Designing a nanobody against PurS

The target is phosphoribosylformylglycinamidine synthase subunit PurS from Pyrodictiaceae.

Target sequence: MPRHRVLVIVTYKPSARDPEGETLAAELRRLGYTWVQGIRAGKAFIVEVEAETREEAEKLVKEMAHETRLFNPAVHTLLVIPLA

Starting nanobody, numbered sequentially along the chain: DVQLVESGGGLVNPGGSLRLSCAASGRTFDIYIMGWFRQAPGKEREFVVAIHQVFGTLDAVSLEGRFTISRDNAKNTVYLQINSLRPEDTAVYYCASGEEVVITASGEEDDFDYWGQGTLVTVSS

This is the structural model for those sequences.
Amino acid sequence: MPRHRVLVIVTYKPSARDPEGETLAAELRRLGYTWVQGIRAGKAFIVEVEAETREEAEKLVKEMAHETRLFNPAVHTLLVIPLA
Amino acid sequence: DVQLVESGGGLVNPGGSLRLSCAASGRTFDIYIMGWFRQAPGKEREFVVAIHQVFGTLDAVSLEGRFTISRDNAKNTVYLQINSLRPEDTAVYYCASGEEVVITASGEEDDFDYWGQGTLVTVSS
């Protein structure tokens, strides 16, 4: 079966506090990068998946993320991106 | 718990432009993504464009940027600007919104929980 790469981006929901992003944005502005409006911190995972198609790989990763609750759905949101 | 109402559809000439609106009401504070799908006669519904509160705009690659989404957060309304209209753009355009934690960049219908009734766009020849 073909191998696919699927990117998963995990970050905070709009309603949740992002202390890491807030701290980084404040420090960068103090250092003179005053055009920084804000920062959202998060994690990225590149998942290698065996599947027939890119669409199937994307669906498998979305289902895994949803079913396993590897992240805290109260404070996180995830974007799944199939890679070439 | 969320109602979506589309407006702005109609008959337009090829090469023209049209702006669709979608107003959300009800329990809207958990809506993180809003977007547009379309269904031409005899075809499956396809993703057009969406806007996510965190990830920004997600576009269907095949539509070559002729479709622009914008959002007015104060009104819980999104707009779809359609430029350079072609006869193949004739379709019912559906507004959709979602609360899902996990979404895809490709615009899967499963990412959206609420759907409007649709507004018809007809491009004459």

All structures and outcomes here are computed predictions, and none has been tested by experiment.

Imagine a variant that differs from the starting binder only by Val101Ser and Asp110Ser, both in CDR3. How would its affinity compare? Predicted affinity is roughly unchanged. Ser101 trades valine's contact with target Pro73 for one with Phe71 and keeps the backbone hydrogen bonds to target Thr77 and Leu78. Ser110 hydrogen bonds to target Lys62, which the aspartate only grazed. Neither swap is kept, so the starting design remains the current lead.

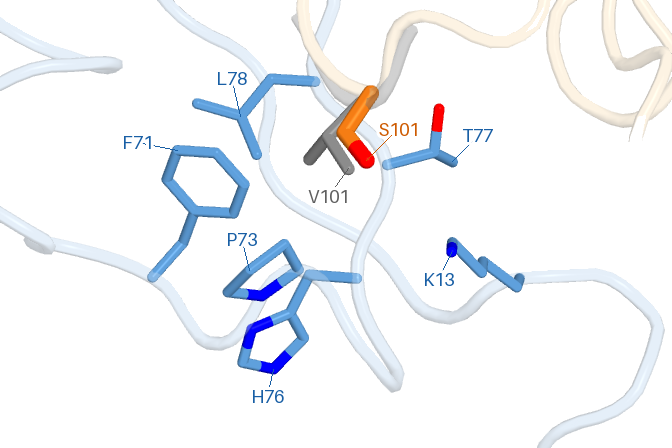
Val101Ser near target Phe71, Pro73, Thr77 and Leu78, with the old side chain gray, the new one orange and target residues blue. These views use one predicted model apiece and draw its polar contacts as dashes; some don't hold up in repeat predictions, and the text doesn't count them.

What happens to affinity when Val102Phe and Asp111Leu are introduced into CDR3? Predicted affinity falls sharply, and the variant has no reliable modelled placement. In the current lead, Val102 fits against Lys62 and Ala65 of a target helix and Leu78 of a target strand, while Asp111 forms a salt bridge with Lys62. A phenyl ring may overfill that space, and leucine cannot pair with a charge. Either could be responsible, and both are dropped.

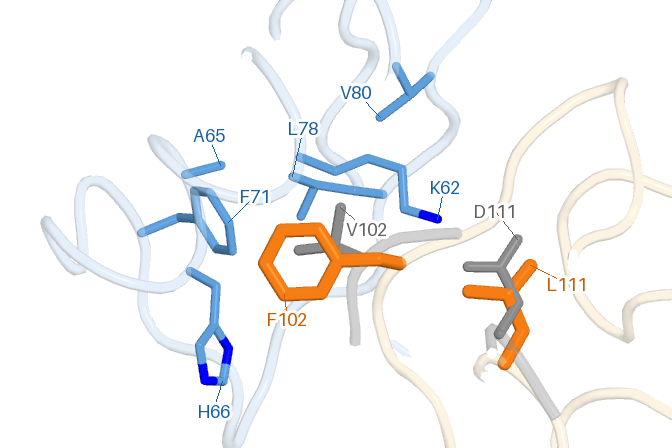
Val102Phe and Asp111Leu beside target Lys62, Ala65, His66 and Leu78.

Say we engineer Phe55Met into CDR2 and Ile103Tyr into CDR3. Gain, loss or no real change? A large loss is predicted, with no dependable model of the complex. Binder Phe55 normally covers target strand residues Ile9, Thr11, Thr77, Leu78 and Leu79. Binder Ile103 rests on Leu79 and bonds backbone to backbone with Leu78 and Val80. Flexible methionine may replace a flat ring poorly, or tyrosine may be too bulky, but this pair cannot tell us which. The current lead stands.

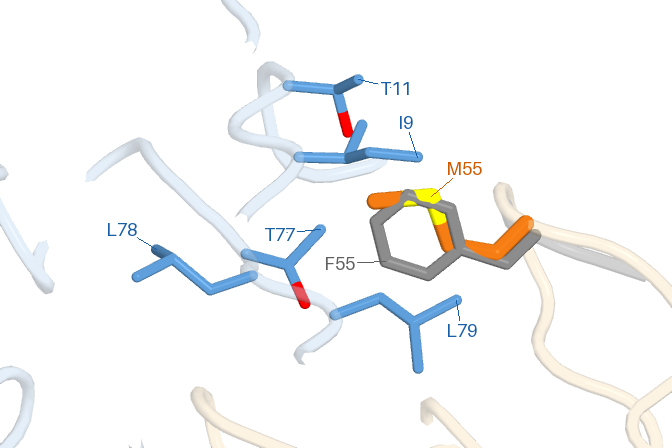
Phe55Met with target Ile9, Thr11, Thr77, Leu78 and Leu79.

Is Ala105Pro in CDR3 worth making? Probably not, as binding is predicted to fall. Ala105 shares a backbone hydrogen bond with target Val80 and leans on Ile81, whereas Pro105 only brushes this strand. Binder His52 gains a hydrogen bond to target Thr77, but binder Leu58 loses touch with target Leu79. Proline has no amide hydrogen to donate and restricts the backbone, which probably spoils the pairing with the strand. Alanine stays.

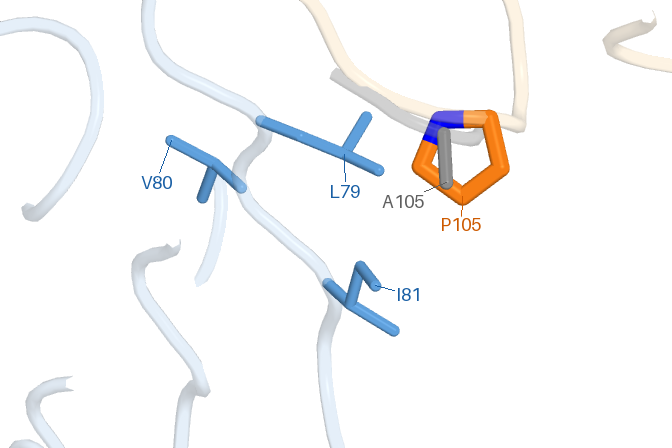
Ala105Pro alongside target Leu79, Val80 and Ile81.

How would a variant carrying only Val101Ile compare with the current lead? Its predicted affinity is comparable. The larger side chain adds target Lys13 and Phe71 to the existing Pro73 contact, and the backbone bonds to Thr77 and Leu78 persist. Next door, binder Val102 slips off target Ala65. The extra packing brings no apparent net benefit, and the swap is set aside.

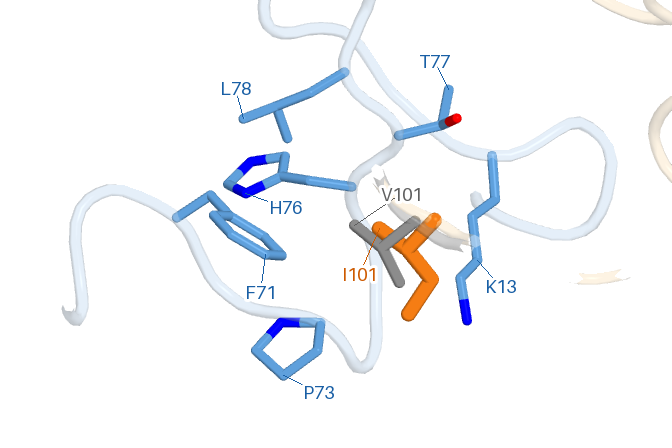
Val101Ile among target Lys13, Phe71, Pro73, Thr77 and Leu78.

What does Ala105Ser do to affinity? Affinity holds steady in the prediction. Serine keeps both the backbone bond to target Val80 and the contact with Ile81, while binder Asp110 picks up a salt bridge to target Lys62. Unlike proline, serine retains an amide hydrogen, which is probably why it is tolerated. The current lead is unchanged.

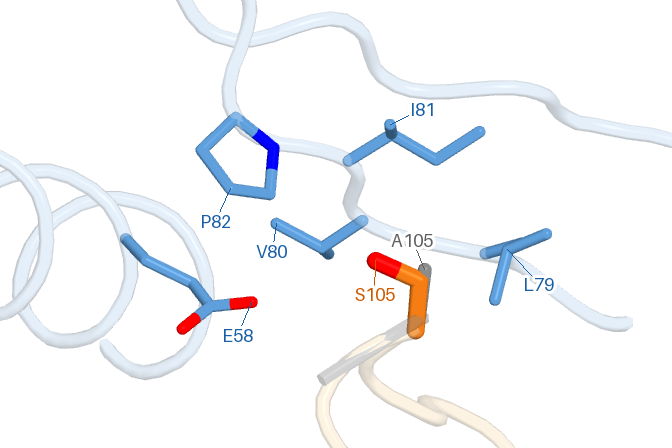
Ala105Ser near target Val80, Ile81 and Pro82.

Suppose we make Val101Ser by itself. Does binding gain, lose or stay level? No real change is predicted. Serine hydrogen bonds to target Lys13 and the backbone of Pro73, touches Phe71 and Pro73, and preserves the backbone bonds to Thr77 and Leu78. Binder His52 also bonds to target Thr77. Since valine, isoleucine and serine fare alike, the backbone seems to matter most at this position. Valine remains.

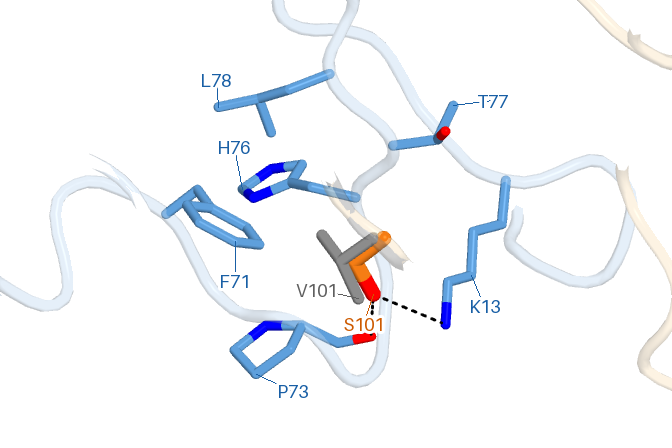
Val101Ser with target Lys13, Phe71, Pro73, Thr77 and Leu78.

Would Thr104His in CDR3 be worthwhile? Probably not, since weaker binding is expected. Like threonine, histidine lies against target helix residues Glu58 and Lys62, and it also reaches Val80. Binder Glu100 gains contact with target Lys62 and binder Ala105 with target Leu79, but binder Val101 and Val102 lose target Pro73 and Ala65, respectively. The stiff ring may nudge the loop out of its seat. The swap is discarded.

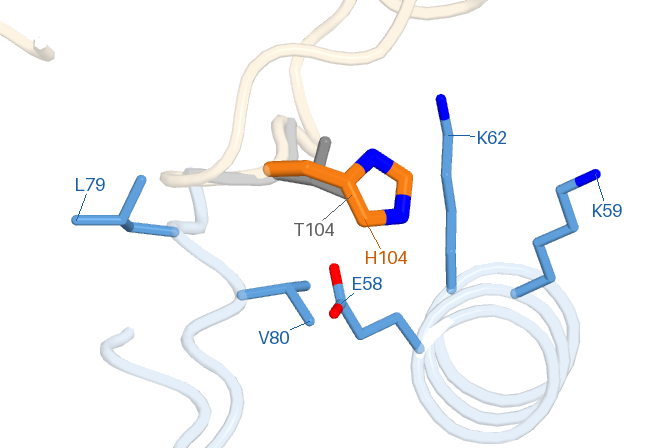
Thr104His between target Glu58, Lys62 and Val80.

Picture the current lead with Glu100Tyr and Ile103Phe in CDR3. Where does its affinity stand? It is predicted to be lower. Tyr100 keeps glutamate's hydrogen bond to target His66 and adds packing against it, and binder His52 bonds to target Thr77. Phe103 holds the backbone bonds to target Leu78 and Val80 but loses isoleucine's contact with Leu79. That loss is a plausible cause, though removing the negative charge at position 100 could also matter. Neither swap is retained.

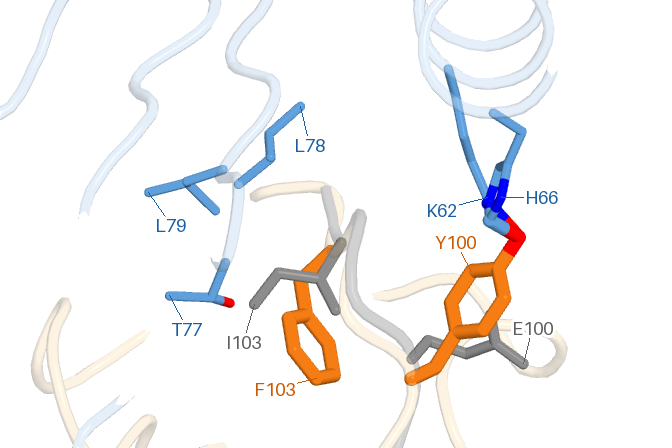
Ile103Phe and Glu100Tyr with target Lys62, His66, Leu78 and Leu79.

How does affinity respond to Tyr32Leu in CDR1? Predicted affinity rises. Tyrosine lies against Lys13 and Pro14 in a target loop, while leucine touches only Pro14. The contacts alone do not explain the gain, though a smaller side chain may let the binder settle more comfortably. This variant becomes the current lead.

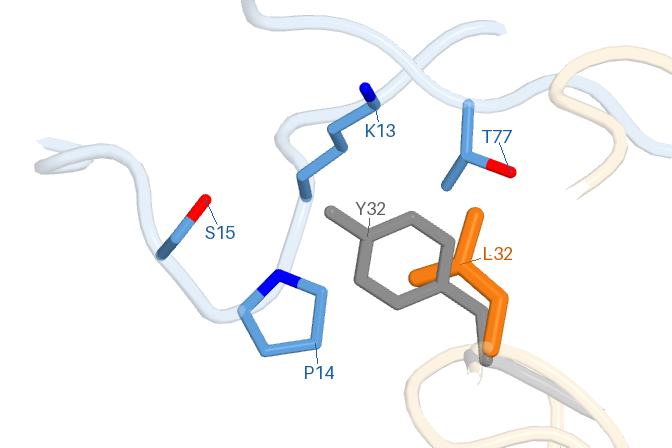
Tyr32Leu beside target Lys13 and Pro14.

Say we put Phe55Pro and Leu58Val into CDR2. Is that a gain, a loss or neither? It is a large predicted loss, and the variant cannot be placed on the target with confidence. Proline removes the ring that covered the target strands around Ile9, Thr11 and Leu79, and it may reshape the loop. Valine has less reach than binder Leu58, which touched target Leu79. Their separate effects are unknown, and both are rejected.

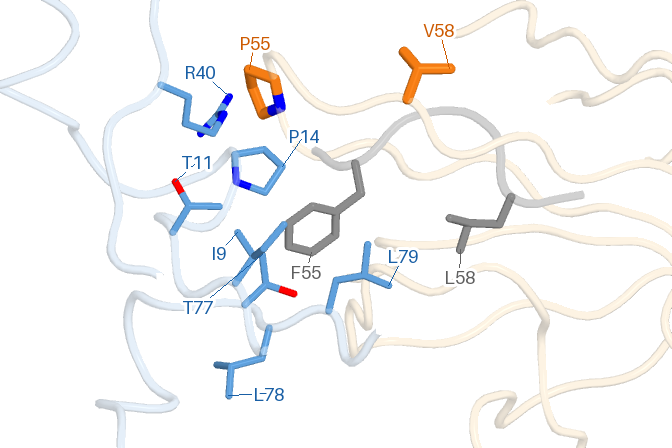
Phe55Pro and Leu58Val laid onto the earlier design's pose, near target Ile9, Thr11, Thr77 and Leu79.

Is it worth going on to Leu32Ala? Not for binding, where no change is expected. Alanine gives up leucine's contact with target Pro14 and finds no lasting replacement, and binder Val54 loses target Lys13. That this costs so little suggests the earlier gain came more from removing tyrosine than from leucine's own packing. Leu32 stays in the current lead.

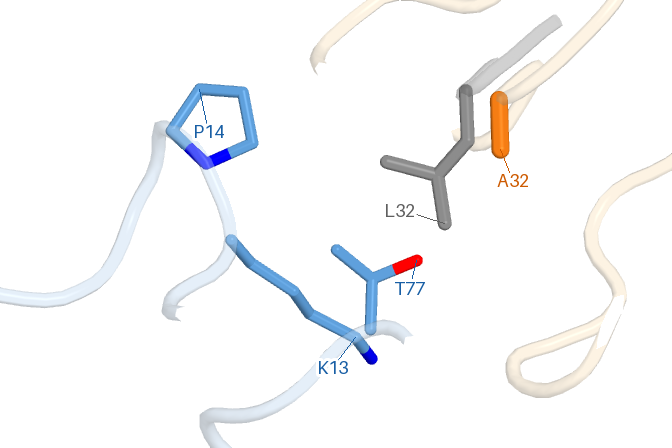
Leu32Ala near target Lys13 and Pro14.

Imagine adding Glu100Asp and Ala105Ser to the current lead. How would the two designs compare? The variant has higher predicted affinity. Glu100 only skims target His66 in the current lead, whereas the shorter Asp100 hydrogen bonds to it. Ser105 keeps alanine's contacts with target Val80 and Ile81, and binder Val101 gains packing on target Lys13 and Thr77. Ala105Ser was neutral in the starting design, which hints at aspartate's role, but Glu100Asp is not tested alone. Both swaps are carried forward.

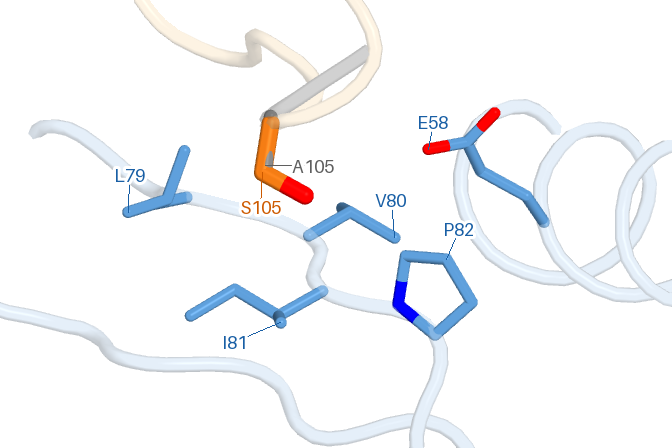
Ala105Ser next to target Leu79, Val80 and Ile81.

What happens when Phe55Val in CDR2 is combined with Asp110Ile in CDR3? Modelled affinity drops steeply, and no trustworthy complex emerges. Valine is probably too small to span the patch that Phe55 covers, including target Ile9, Thr11 and Leu79. Binder Asp110 has only a glancing contact with target Lys62, so suspicion falls mainly on position 55, although isoleucine could disturb CDR3. The current lead keeps both original residues.

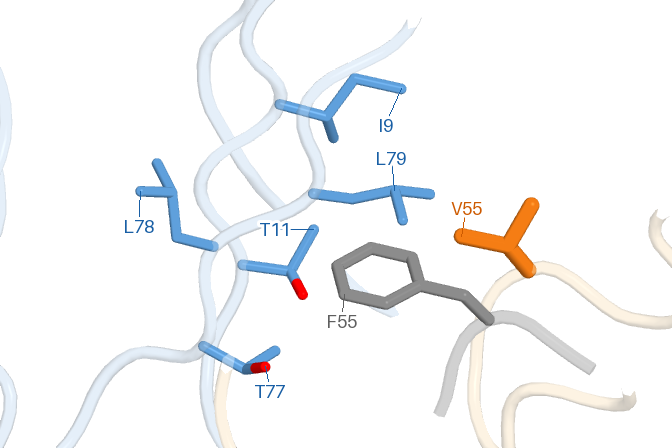
Phe55Val facing target Ile9, Thr11, Thr77, Leu78 and Leu79.

Suppose we engineer Val101Ser into this current lead. Gain, loss or no real change? No real change is predicted. Serine gives up valine's packing on target Lys13 and Thr77 but hydrogen bonds to Lys13 and the backbones of Pro73 and His76. Contacts with Phe71 and Pro73 remain, as do the backbone bonds to Thr77 and Leu78. The new bonds may merely offset lost packing and the cost of shedding water. Valine is kept.

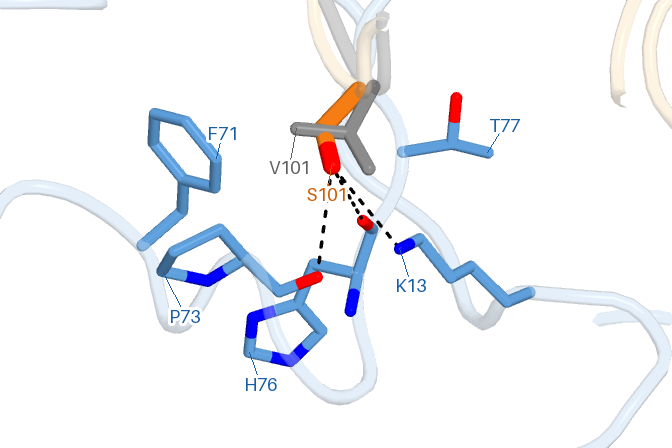
Val101Ser amid target Lys13, Phe71, Pro73, His76 and Thr77.

Would Leu58Tyr in CDR2 pay off? Probably not, because predicted binding weakens. Binder Leu58 rests against target Leu79, while tyrosine makes no consistent contact with the target. The larger, more polar ring apparently cannot take leucine's place in this hydrophobic cluster. The swap is not adopted.

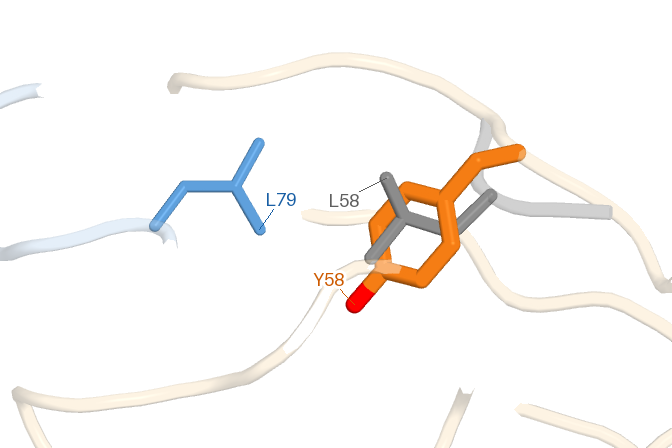
Leu58Tyr near target Leu79.

Consider a variant that differs only by Thr104Arg. How would its affinity compare? It is predicted to be higher. Arginine keeps threonine's contacts with target Glu58 and Lys62 and adds Val80. Binder Asp100 gains a salt bridge to Lys62, the backbone of binder Val102 bonds to that same lysine, and binder Ser105 adds a hydrogen bond to the Val80 backbone. Binder Val101 loses its packing on target Thr77. Histidine reached the same target residues in an earlier design and fared worse, so reach alone seems insufficient. Arginine's flexibility or its positive charge near Glu58 may help, though no salt bridge is modelled between them. The swap is kept.

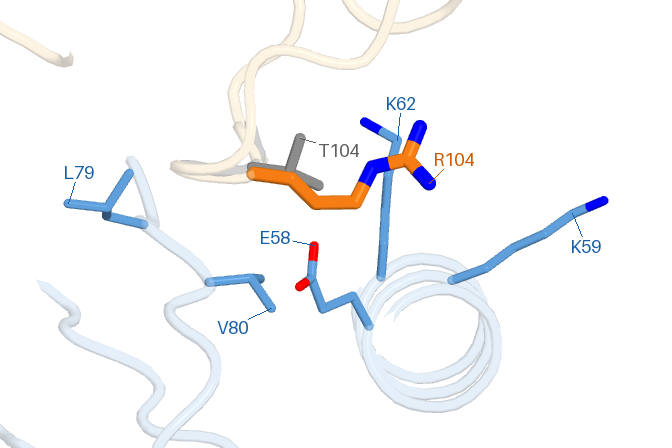
Thr104Arg with target Glu58, Lys62 and Val80.

This variant is the best design overall. It carries Tyr32Leu, Glu100Asp, Thr104Arg and Ala105Ser, has a confidently modelled interface, and is predicted to bind far better than the starting nanobody.

Final sequence: DVQLVESGGGLVNPGGSLRLSCAASGRTFDILIMGWFRQAPGKEREFVVAIHQVFGTLDAVSLEGRFTISRDNAKNTVYLQINSLRPEDTAVYYCASGEDVVIRSSGEEDDFDYWGQGTLVTVSS

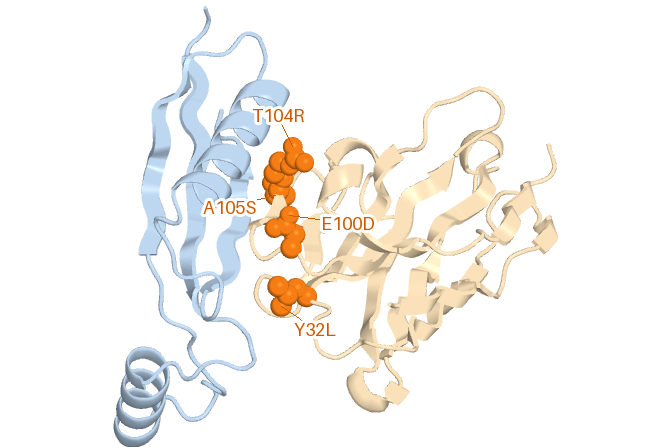
The whole final complex, with the target pale blue, the binder pale orange and the side chains that differ from the start as orange spheres.

The predictions favor a binder whose CDR3 pairs with the target strand from Thr77 to Val80, through backbone bonds at binder positions 101, 103 and 105. Position 101 accepts valine, isoleucine or serine, and position 105 accepts alanine or serine but not proline. They also favor hydrophobic cover around target Leu79 from binder Phe55, Leu58 and Ile103. Tyrosine at 58 is unfavorable by itself, while every replacement at 55 or 103 did poorly but came with a second swap.

Along the target helix, the favored design offers acidic Asp100 and Asp111 to Lys62, a hydrogen bond from Asp100 to His66, compact Val102 against Ala65, and long, flexible Arg104 beside Glu58. Near target Pro14, binder position 32 does better with a modest side chain such as leucine than with tyrosine. New aromatic rings along CDR3 are best avoided, since every variant that introduced one is predicted to bind less well.